Interviewer: This site mixes oily side chains with exposed backbone and a few charges, so a binder has to cover grease while giving polar groups a substitute for water. The target is a DUF1398 domain-containing protein from Streptomyces: MRQAGVTRCRMAVPANAFLYLTEHGDVVVQGEPLVTGFALAPQFDEAALIAALRADQAGETTFPEFVRGCWDAGIVWYDVDTAARTCTYYGAGGDSYTENYPTVTLP

The starting binder is a nanobody: QLQLVESGGGLVQAGGSMRLSCAASGSPDNDLSGWHRQAPGKQRELVAAISDRQAVYDDSVKGRFTISRDNTKNTVYLQMNSLKVEDTAVYYCARIVFGRYLYYYWGQGTQVTVSS

Backbone model:
Amino acid sequence: MRQAGVTRCRMAVPANAFLYLTEHGDVVVQGEPLVTGFALAPQFDEAALIAALRADQAGETTFPEFVRGCWDAGIVWYDVDTAARTCTYYGAGGDSYTENYPTVTLP
Amino acid sequence: QLQLVESGGGLVQAGGSMRLSCAASGSPDNDLSGWHRQAPGKQRELVAAISDRQAVYDDSVKGRFTISRDNTKNTVYLQMNSLKVEDTAVYYCARIVFGRYLYYYWGQGTQVTVSS
């Protein structure tokens, strides 16, 4: 698989903020926050996360709906690693869930 | 869905300048825009990338190339100054869109040839 010079992207779920890790330095992209102010993350719920993942993989959710689902399942950030081809979802208390993702289409 | 069209390539003498343009058919949120190049017999490499706030560059082009973005035209530019023969390559624009995964969209490429 050919890499586009971006090896990882880390997403801070409540902040809707993206850190693109490129071979030439990291680049931040800031979206509209999902959560503002003071809020506690829900408890990590792997079954709820998997349900959100399968719904989105089936085309049943938009990305904002998926992000909301992740937050509701207790996910505070997740990491897409293009070298390992994994997505790892992290709860606030150190719990995590990892699965492989499909090959990215290139021209 | 998202389509990218490069323009501006061609033949230029070493020391010269050239500007590449990449028009996009849409304006995805939370994307990273970039320029890559592929010289004959080499792998495609990242030349520069830009978000709304910051840009990064390959060391070999720092100070000579500038990436910029015009959101009103959905267009990303690469200004190339002080061109060298080793800059000869097919240049591809890219958009990396973050969703559940990283989604890469590529243009078809534009040839840049720098003659001595």
């Amino acid at each position: 698989m050919r890499q586009a010079g971006v090896t990882r992207c880390r997403m801070a779920v409540p902040a809707n903020a993206f850190l693109y890790l490129t071979e030439h330095g990291d680049v931040v992209v800031q979206g509209e926050p999902l959560v503002t102010g003071f809020a506690l993350a829900p408890q990590f719920d792997e079954a709820a996360l998997i349900a959100a993942l399968r719904a989105d993989q089936a085309g049943e959710t938009t990305f904002p709906e998926f992000v909301r689902g992740c937050w509701d399942a207790g996910i505070v950030w997740y990491d897409v690693d293009t070298a390992a081809r994994t997505c790892t979802y992290y709860g606030a208390g150190g719990d995590s869930y990892t699965e492989n993702y499909p090959t990215v289409t290139l021209p | 869905q998202l389509q990218l069209v490069e323009s501006g390539g061609g033949l230029v003498q070493a020391g010269g300048s050239m500007r590449l343009s990449c028009a996009a058919s849409g304006s995805p949120d939370n994307d990273l825009s970039g320029w890559h190049r592929q010289a004959p017999g080499k792998q495609r490499e990242l030349v520069a990338a830009i978000s709304d706030r910051q840009a990064v560059y390959d060391d070999s082009v720092k100070g000579r190339f500038t990436i910029s973005r015009d959101n009103t035209k959905n267009t990303v530019y690469l200004q190339m100054n002080s061109l060298k023969v080793e800059d000869t390559a097919v240049y591809y624009c890219a958009r990396i869109v973050f969703g559940r995964y990283l989604y890469y969209y590529w243009g078809q490429g534009t040839q840049v040839t720098v003659s001595s």

How do they meet?

Designer: Through the nanobody's three binding loops, CDR1, CDR2 and CDR3, and part of its framework. All structures and effects on binding here come from computer prediction, not laboratory measurement. Numbering runs sequentially along each chain, without an antibody scheme. Each mutant is compared with the parent, meaning the best design so far.

Interviewer: Is predicted binding better after Val56Arg, in CDR2?

Designer: No, it's worse, so the parent stays. The valine nestles against the target's His24, Gly25 and Val27. Long, charged arginine may fit that spot poorly, but the mutant has no reliable pose to confirm it.

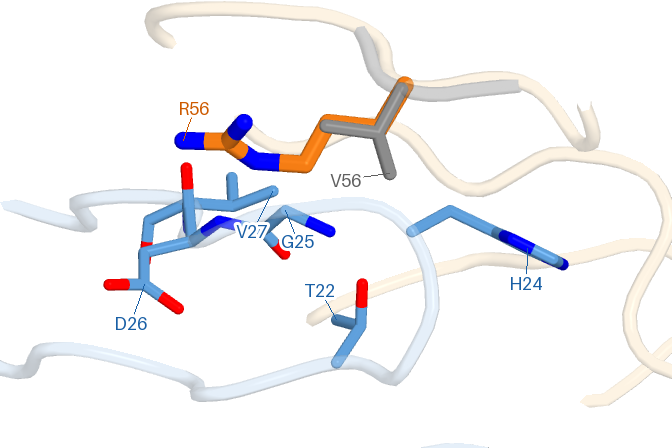
Val56Arg laid onto the parent's pose near target His24, Gly25 and Val27, with the old side chain gray, the new one orange and target residues blue. Throughout, dashed lines are the polar contacts of just the one model drawn; the text goes by what most predictions agree on, which may be fewer bonds.

Interviewer: Does Gln54Asn, also in CDR2, bring stronger binding?

Designer: Yes, stronger binding is predicted, and this becomes the parent. Glutamine touches target Val27 and hydrogen-bonds to the backbone of target Asp26. Asparagine does the same and also bonds to the backbone of target Val28, so the shorter amide seems better placed along this strand. Next door, binder Arg53 gains contact with target Val28 and Gln30.

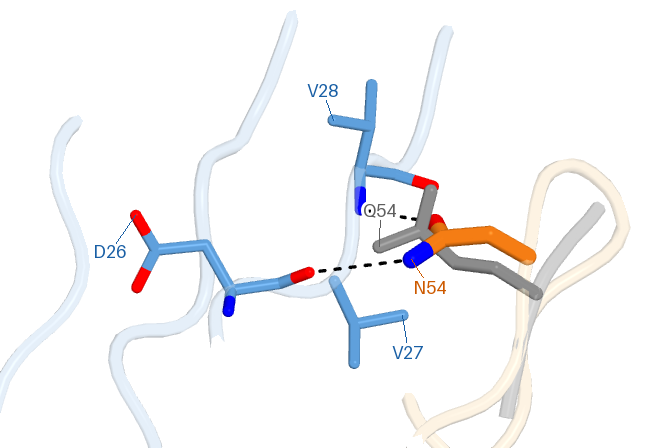
Gln54Asn beside target Asp26, Val27 and Val28.

Interviewer: Do Ser51Asn in CDR2 and Tyr104Thr in CDR3 together tighten or loosen the modelled complex?

Designer: They loosen it greatly, and both are dropped. In the parent, Ser51 hydrogen-bonds to the backbone of target Val28, while Tyr104 lies against target Gln3 and Thr82 and bonds to the backbone of target Val6. Asparagine may crowd the strand and threonine may fall short, but the mutant's placement is uncertain and neither swap can be singled out.

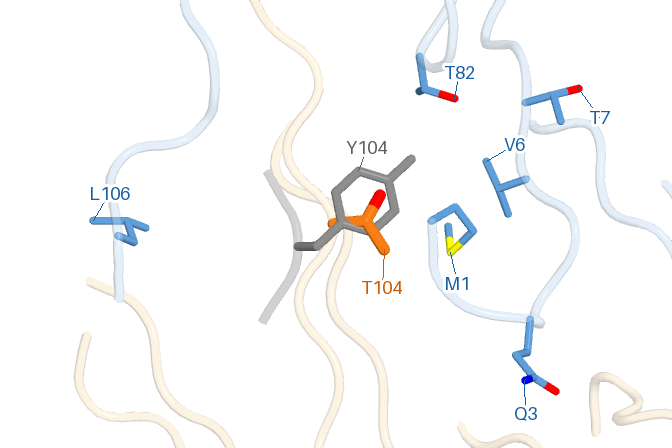
Tyr104Thr near target Gln3, Val6 and Thr82.

Interviewer: Does Phe98Ile, in CDR3, favour binding or disfavour it?

Designer: Neither, the prediction suggests, so phenylalanine stays. Its ring sits among the target's Cys9, Met11, Phe18, Phe63, Tyr78 and Val80, and its backbone bonds to target Tyr20. Isoleucine retains only Phe18 and Phe63. Binder Asn30 also loses its contacts, while binder Leu102 picks up target Tyr20. Filling this hydrophobic pocket apparently matters less than it looks.

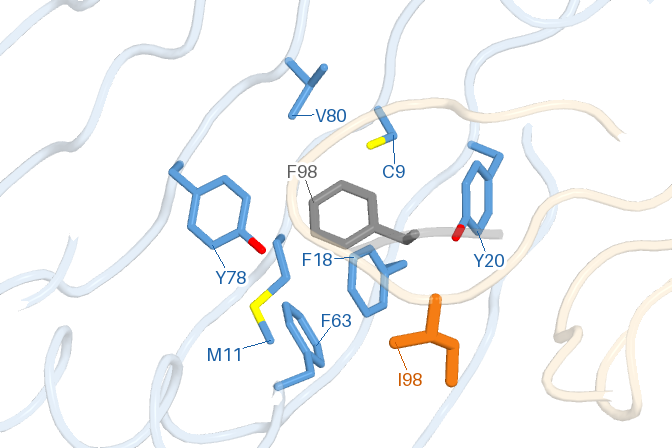
Phe98Ile among target Cys9, Phe18, Phe63 and Tyr78.

Interviewer: With Asn30Asp in CDR1 plus Tyr104Arg, would the binder hold on more firmly?

Designer: No, far less firmly in the model, and the parent stands. Binder Asn30 rests on target Phe18 and makes a backbone hydrogen bond to target Tyr20. Aspartate would bring charge beside those rings, and arginine would replace the binder's ring near target Val6 with another charge. Either could be costly to bury, though no dependable pose shows this.

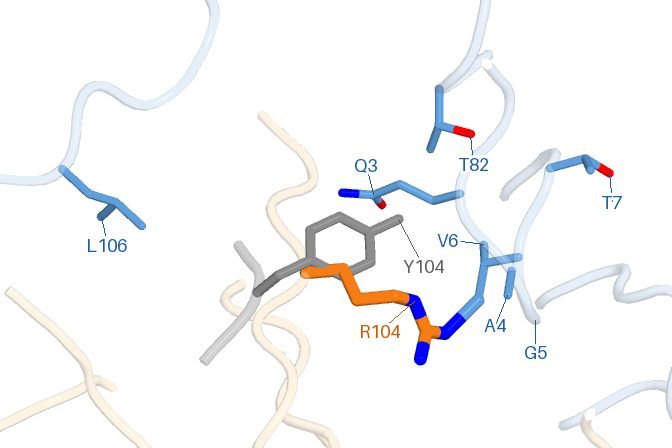
Tyr104Arg near target Gln3, Ala4, Val6 and Thr82.

Interviewer: Is the CDR3 mutant Gly99Glu worse at binding than the parent?

Designer: No, it is predicted to be about equivalent, and it isn't kept. Glycine just grazes target Phe63 and Tyr78, whereas glutamate leans on Phe63. There seems to be room for a side chain, but an acid has little to offer an oily ring.

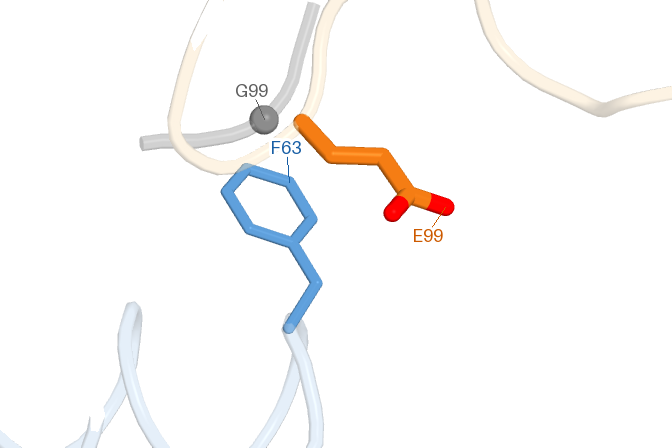
Gly99Glu beside target Phe63.

Interviewer: Is binding better after Tyr101Thr, further along CDR3?

Designer: Not better; computed binding is essentially unchanged, and so the parent remains. The binder's tyrosine touches target Cys87 and the target's own Tyr101. Threonine keeps only the latter, which suggests that a large ring is dispensable here.

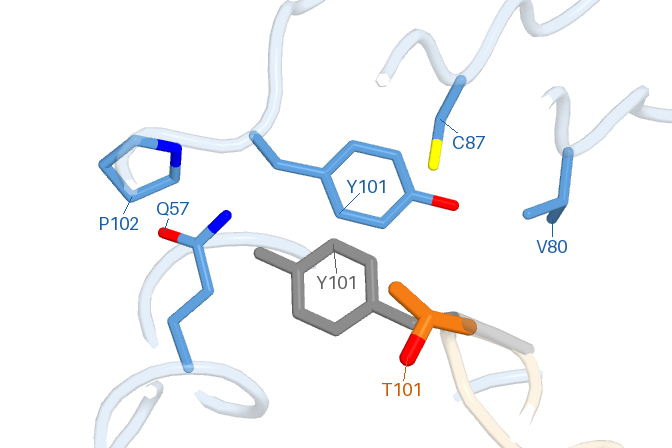
Binder swap Tyr101Thr near target Cys87 and Tyr101.

Interviewer: Do Asn30Ile and Tyr104His bring about stronger binding?

Designer: No, predicted binding weakens sharply, and neither is kept. Isoleucine puts a branched hydrocarbon where the binder's amide meets target Phe18. Histidine is smaller and more polar than tyrosine, and may not span the surface around target Gln3, Val6 and Thr82. Without a trustworthy pose, the cause stays open.

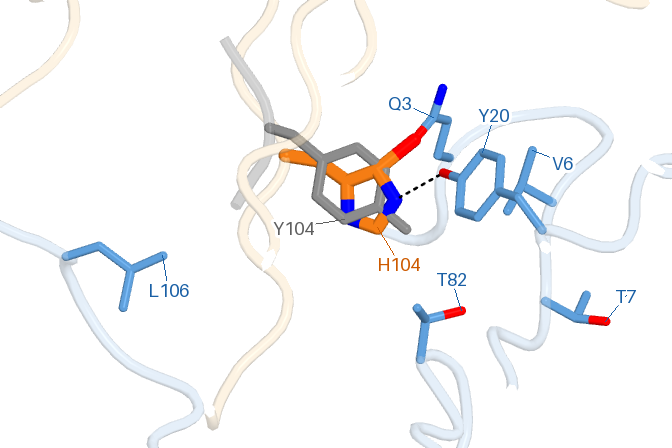
Tyr104His near target Gln3, Val6 and Thr82.

Interviewer: In the model, do Arg100Asn and Tyr104Leu, both in CDR3, tighten or loosen the complex?

Designer: They loosen it severely and are discarded. The parent's Arg100 forms a salt bridge with target Asp56 and lies along target Gln57 and Phe66. Neutral asparagine cannot make that bridge, and leucine lacks tyrosine's flat ring and hydroxyl. Either loss could matter, and the model cannot place this mutant with confidence.

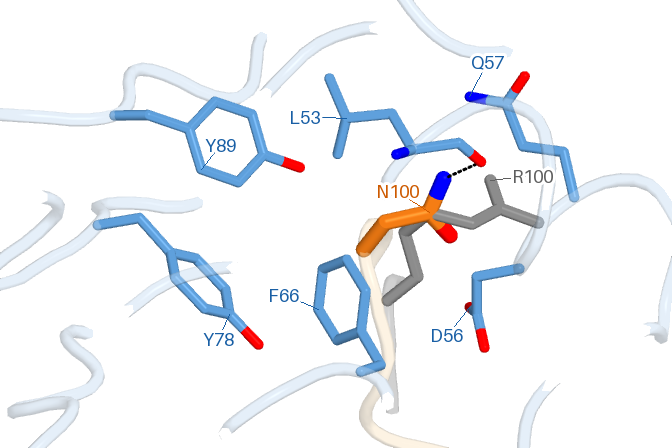
Arg100Asn near target Asp56, Gln57 and Phe66.

Interviewer: Does Arg53Ile, in CDR2, favour binding or disfavour it?

Designer: It favours it in the prediction, and joins Asn54 in the parent. Arginine touches target Val28 and Gln30, while isoleucine here touches just Val28. No contact is gained, so the benefit may lie in matching one hydrocarbon with another and no longer having a charge to strip of water.

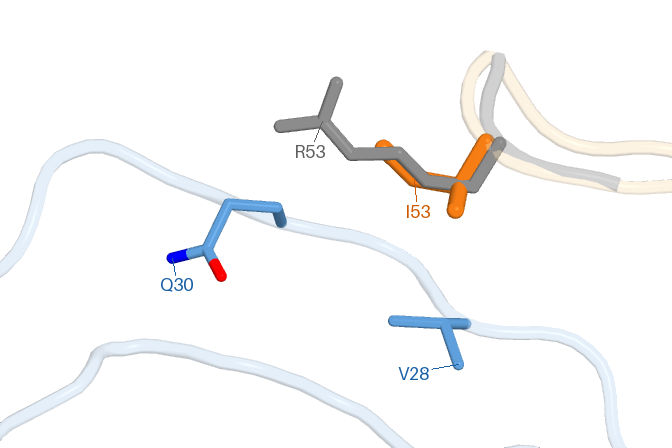
Arg53Ile beside target Val28 and Gln30.

Interviewer: Would Leu102Gln, in CDR3, give the binder a firmer hold?

Designer: No, a weaker hold is expected, so leucine stays. It lies against target Cys9, Val80 and Thr82. Glutamine keeps Cys9 and hydrogen-bonds to target Tyr20, but binder Asn30 loses its own bond to Tyr20 and its contact with target Phe18. The new bond apparently fails to repay those losses.

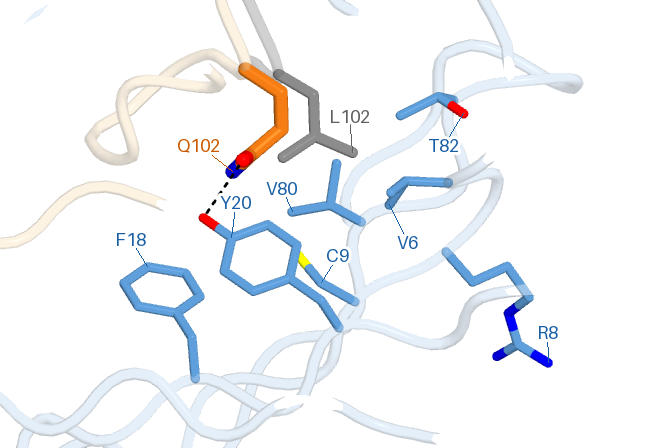
Leu102Gln among target Cys9, Tyr20, Val80 and Thr82.

Interviewer: Is the mutant with Asn54Phe and Phe98Met worse at binding?

Designer: Yes, far worse by prediction, and it is set aside. Phenylalanine at 54 still touches target Val27 but loses the hydrogen bonds to the target backbone at Asp26 and Val28. Methionine at 98 stays in the pocket, though without reaching target Met11 or Phe63. The lost bonds are a plausible cause, but this pair doesn't separate the effects.

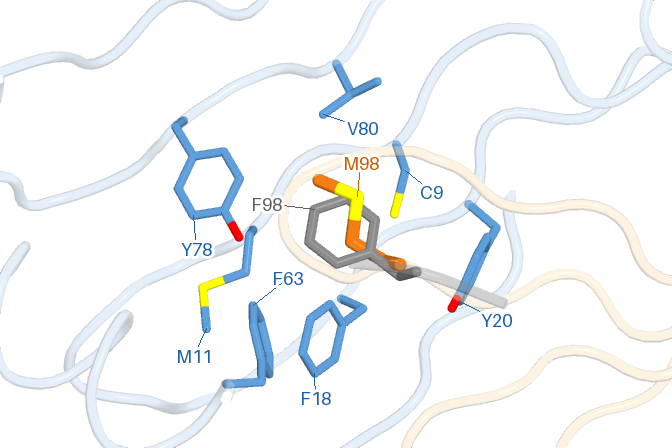
Phe98Met among target Cys9, Phe18, Tyr20, Tyr78 and Val80.

Interviewer: Is binding better after Tyr103Met, in CDR3, or not?

Designer: Not. It is computed to be worse, and tyrosine is retained. The ring rests on target Val104, whereas methionine finds no lasting contact. A flexible chain probably substitutes poorly for a broad, rigid face against this target loop.

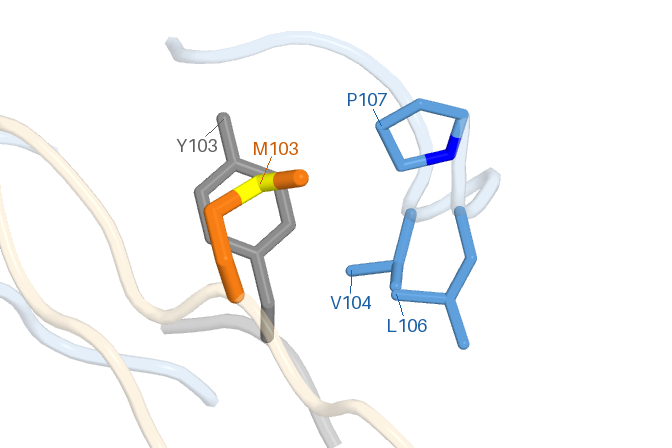
Tyr103Met near target Val104, Leu106 and Pro107.

Interviewer: Do Phe98Gly and Tyr101Gln produce stronger binding than the parent's?

Designer: Yes, modelled binding strengthens, and both carry forward. Glycine vacates the pocket yet keeps the backbone bond to target Tyr20. Glutamine still touches target Tyr101 but gives up target Cys87, Pro102 and Val104, while binder Arg100 gains target Phe66. Mostly contacts disappear, so they don't explain the gain. Glycine may let the loop settle more comfortably, but the credit belongs to the pair.

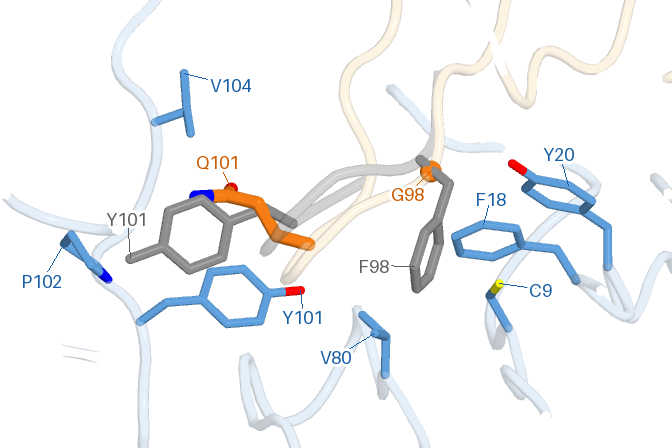
Binder swaps Phe98Gly and Tyr101Gln near target Phe18, Tyr20 and Tyr101.

Interviewer: Do Val56Met in CDR2 and Ile96Leu in CDR3 tighten or loosen the computed complex?

Designer: They loosen it a great deal, so the parent is unchanged. Methionine keeps valine's contacts with target His24 and Val27 but loses Gly25. Leucine keeps isoleucine's contact with target Tyr20 and adds target Val6. Such small shifts hardly explain so large a drop. Both original residues branch close to the backbone, and that shape may matter at either position.

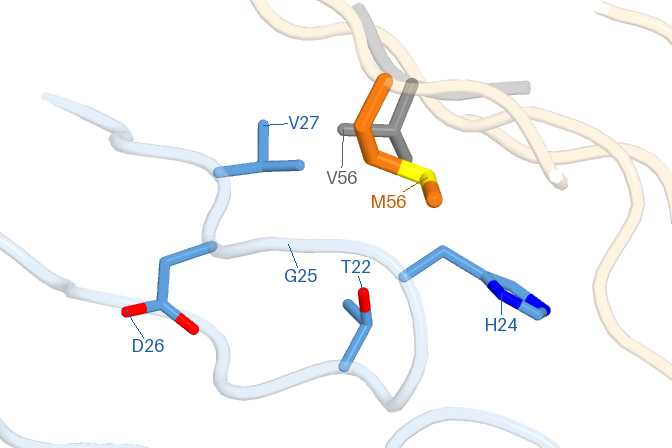
Val56Met beside target His24, Gly25 and Val27.

Interviewer: Do Gln101Gly and Tyr104Phe favour binding or disfavour it?

Designer: They are predicted to favour it, making this the parent. Glycine only brushes target Tyr101, where glutamine rests. Phenylalanine gives up tyrosine's contact with target Gln3 and its bond to the Val6 backbone, settling against target Ala4 and Val6 instead. Binder Ile96 also reaches Val6, and binder Arg100 shifts from target Phe66 onto Asp56 and Phe63. A plain ring may suit that small oily patch, although neither swap is isolated.

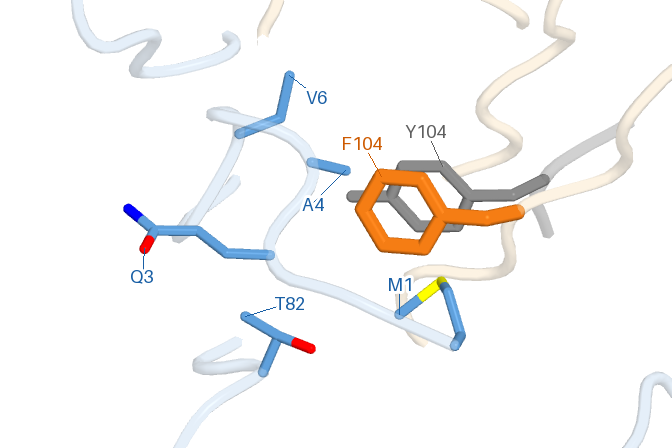
Tyr104Phe near target Gln3, Ala4 and Val6.

Interviewer: With Gly98Met, would the binder grip more firmly?

Designer: No, less firmly according to the model, so glycine stays. Methionine keeps the backbone bond to target Tyr20 and enters the pocket of target Cys9, Met11, Phe18, Tyr78 and Val80. Its neighbours rearrange: despite some new contacts, binder Ile96, Arg100 and Leu102 lose target Val6, Phe63 and Arg8, respectively. Filling the pocket may cost the rest of this loop its fit.

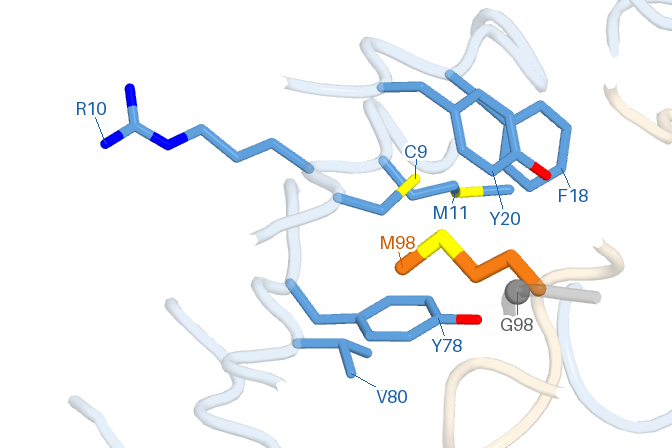
Gly98Met among target Cys9, Met11, Phe18, Tyr78 and Val80.

Interviewer: Is the Tyr103Val mutant worse at binding than the parent?

Designer: Yes, it is predicted to be worse, and it is dropped. In this parent the tyrosine lies along target Tyr101, Thr103, Val104 and Thr105, and hydrogen-bonds to the backbone of target Pro102. Valine reaches only Thr105, and binder Tyr105 loses its bond to that threonine. As with methionine, being hydrophobic seems insufficient without tyrosine's shape or hydroxyl.

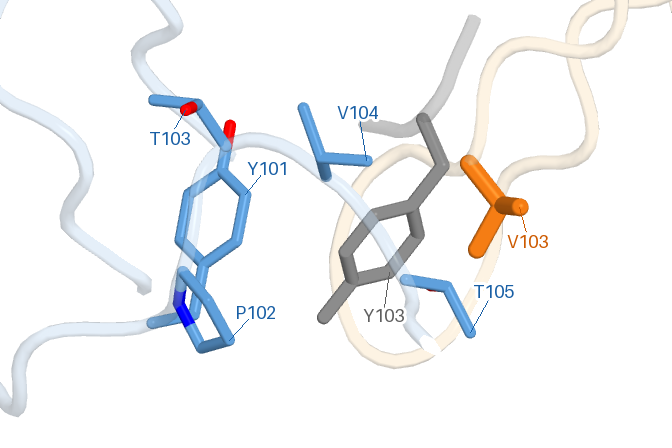
Tyr103Val beside the target stretch from Tyr101 to Thr105.

Interviewer: Is binding better after Leu32Lys in CDR1 and Asp58Tyr in CDR2?

Designer: No, the prediction is far worse, and neither is adopted. Binder Leu32 sits against target Tyr20 and Val27, while binder Asp58 touches and hydrogen-bonds to target His24. Lysine would put charge on an oily surface, and bulky tyrosine could disrupt the histidine pairing. Both are inferences, since the mutant has no well-defined pose.

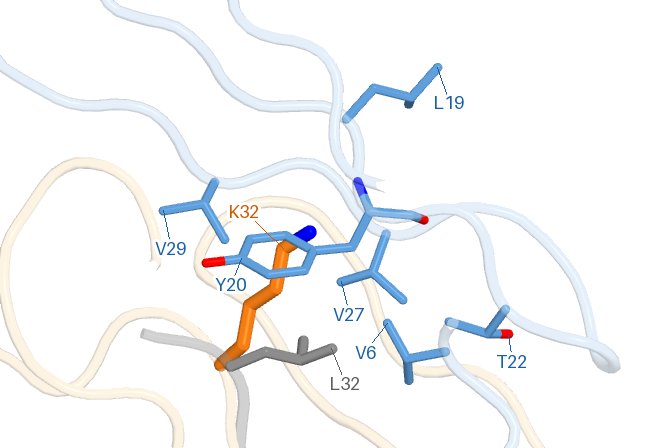
Leu32Lys laid onto the parent's pose near target Tyr20 and Val27.

Interviewer: Which design comes out best overall?

Designer: The one carrying Arg53Ile, Gln54Asn, Phe98Gly, Tyr101Gly and Tyr104Phe relative to the start. Its interface is modelled with confidence, and its predicted binding is far better than the starting design's. Its sequence is: QLQLVESGGGLVQAGGSMRLSCAASGSPDNDLSGWHRQAPGKQRELVAAISDINAVYDDSVKGRFTISRDNTKNTVYLQMNSLKVEDTAVYYCARIVGGRGLYFYWGQGTQVTVSS

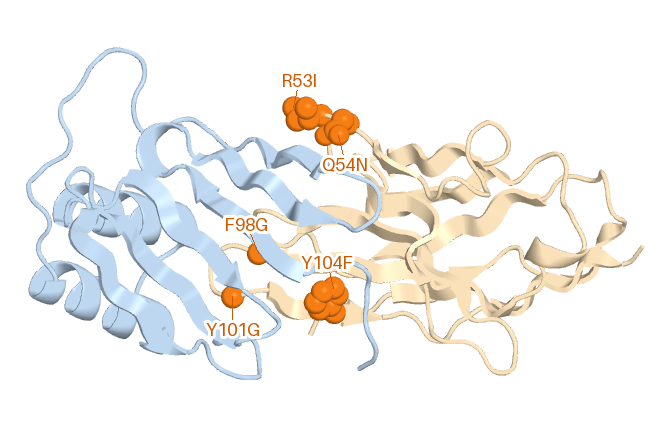
The whole final complex, with the target pale blue, the binder pale orange and side chains that differ from the start as orange spheres.

Interviewer: So what does this target want from a binder?

Designer: In CDR2, the predictions favour a short amide at 54 to bond with the target's strand backbone, a hydrophobic side chain at 53 against target Val28, and compact valine at 56. In CDR3 they favour leucine at 102 by target Cys9 and tyrosine at 103 along the target's terminal loop. Phenylalanine at 104 and glycines at 98 and 101 are favoured too, though each arrives in a paired swap.

The best design also retains Asn30, Leu32 and Ile96 around target Tyr20, Ser51 on the strand, Asp58 at target His24, and Arg100 bridging to target Asp56. Their individual worth is less certain, because they are only ever replaced alongside another residue.

The predictions argue against arginine at 56, glutamine at 102 and losing the ring at 103, and every pair that removes the six-membered ring at 104 fares badly. Nor do they reward bulk for its own sake: at 98, they prefer glycine with just its backbone hydrogen bond to a methionine that fills the pocket.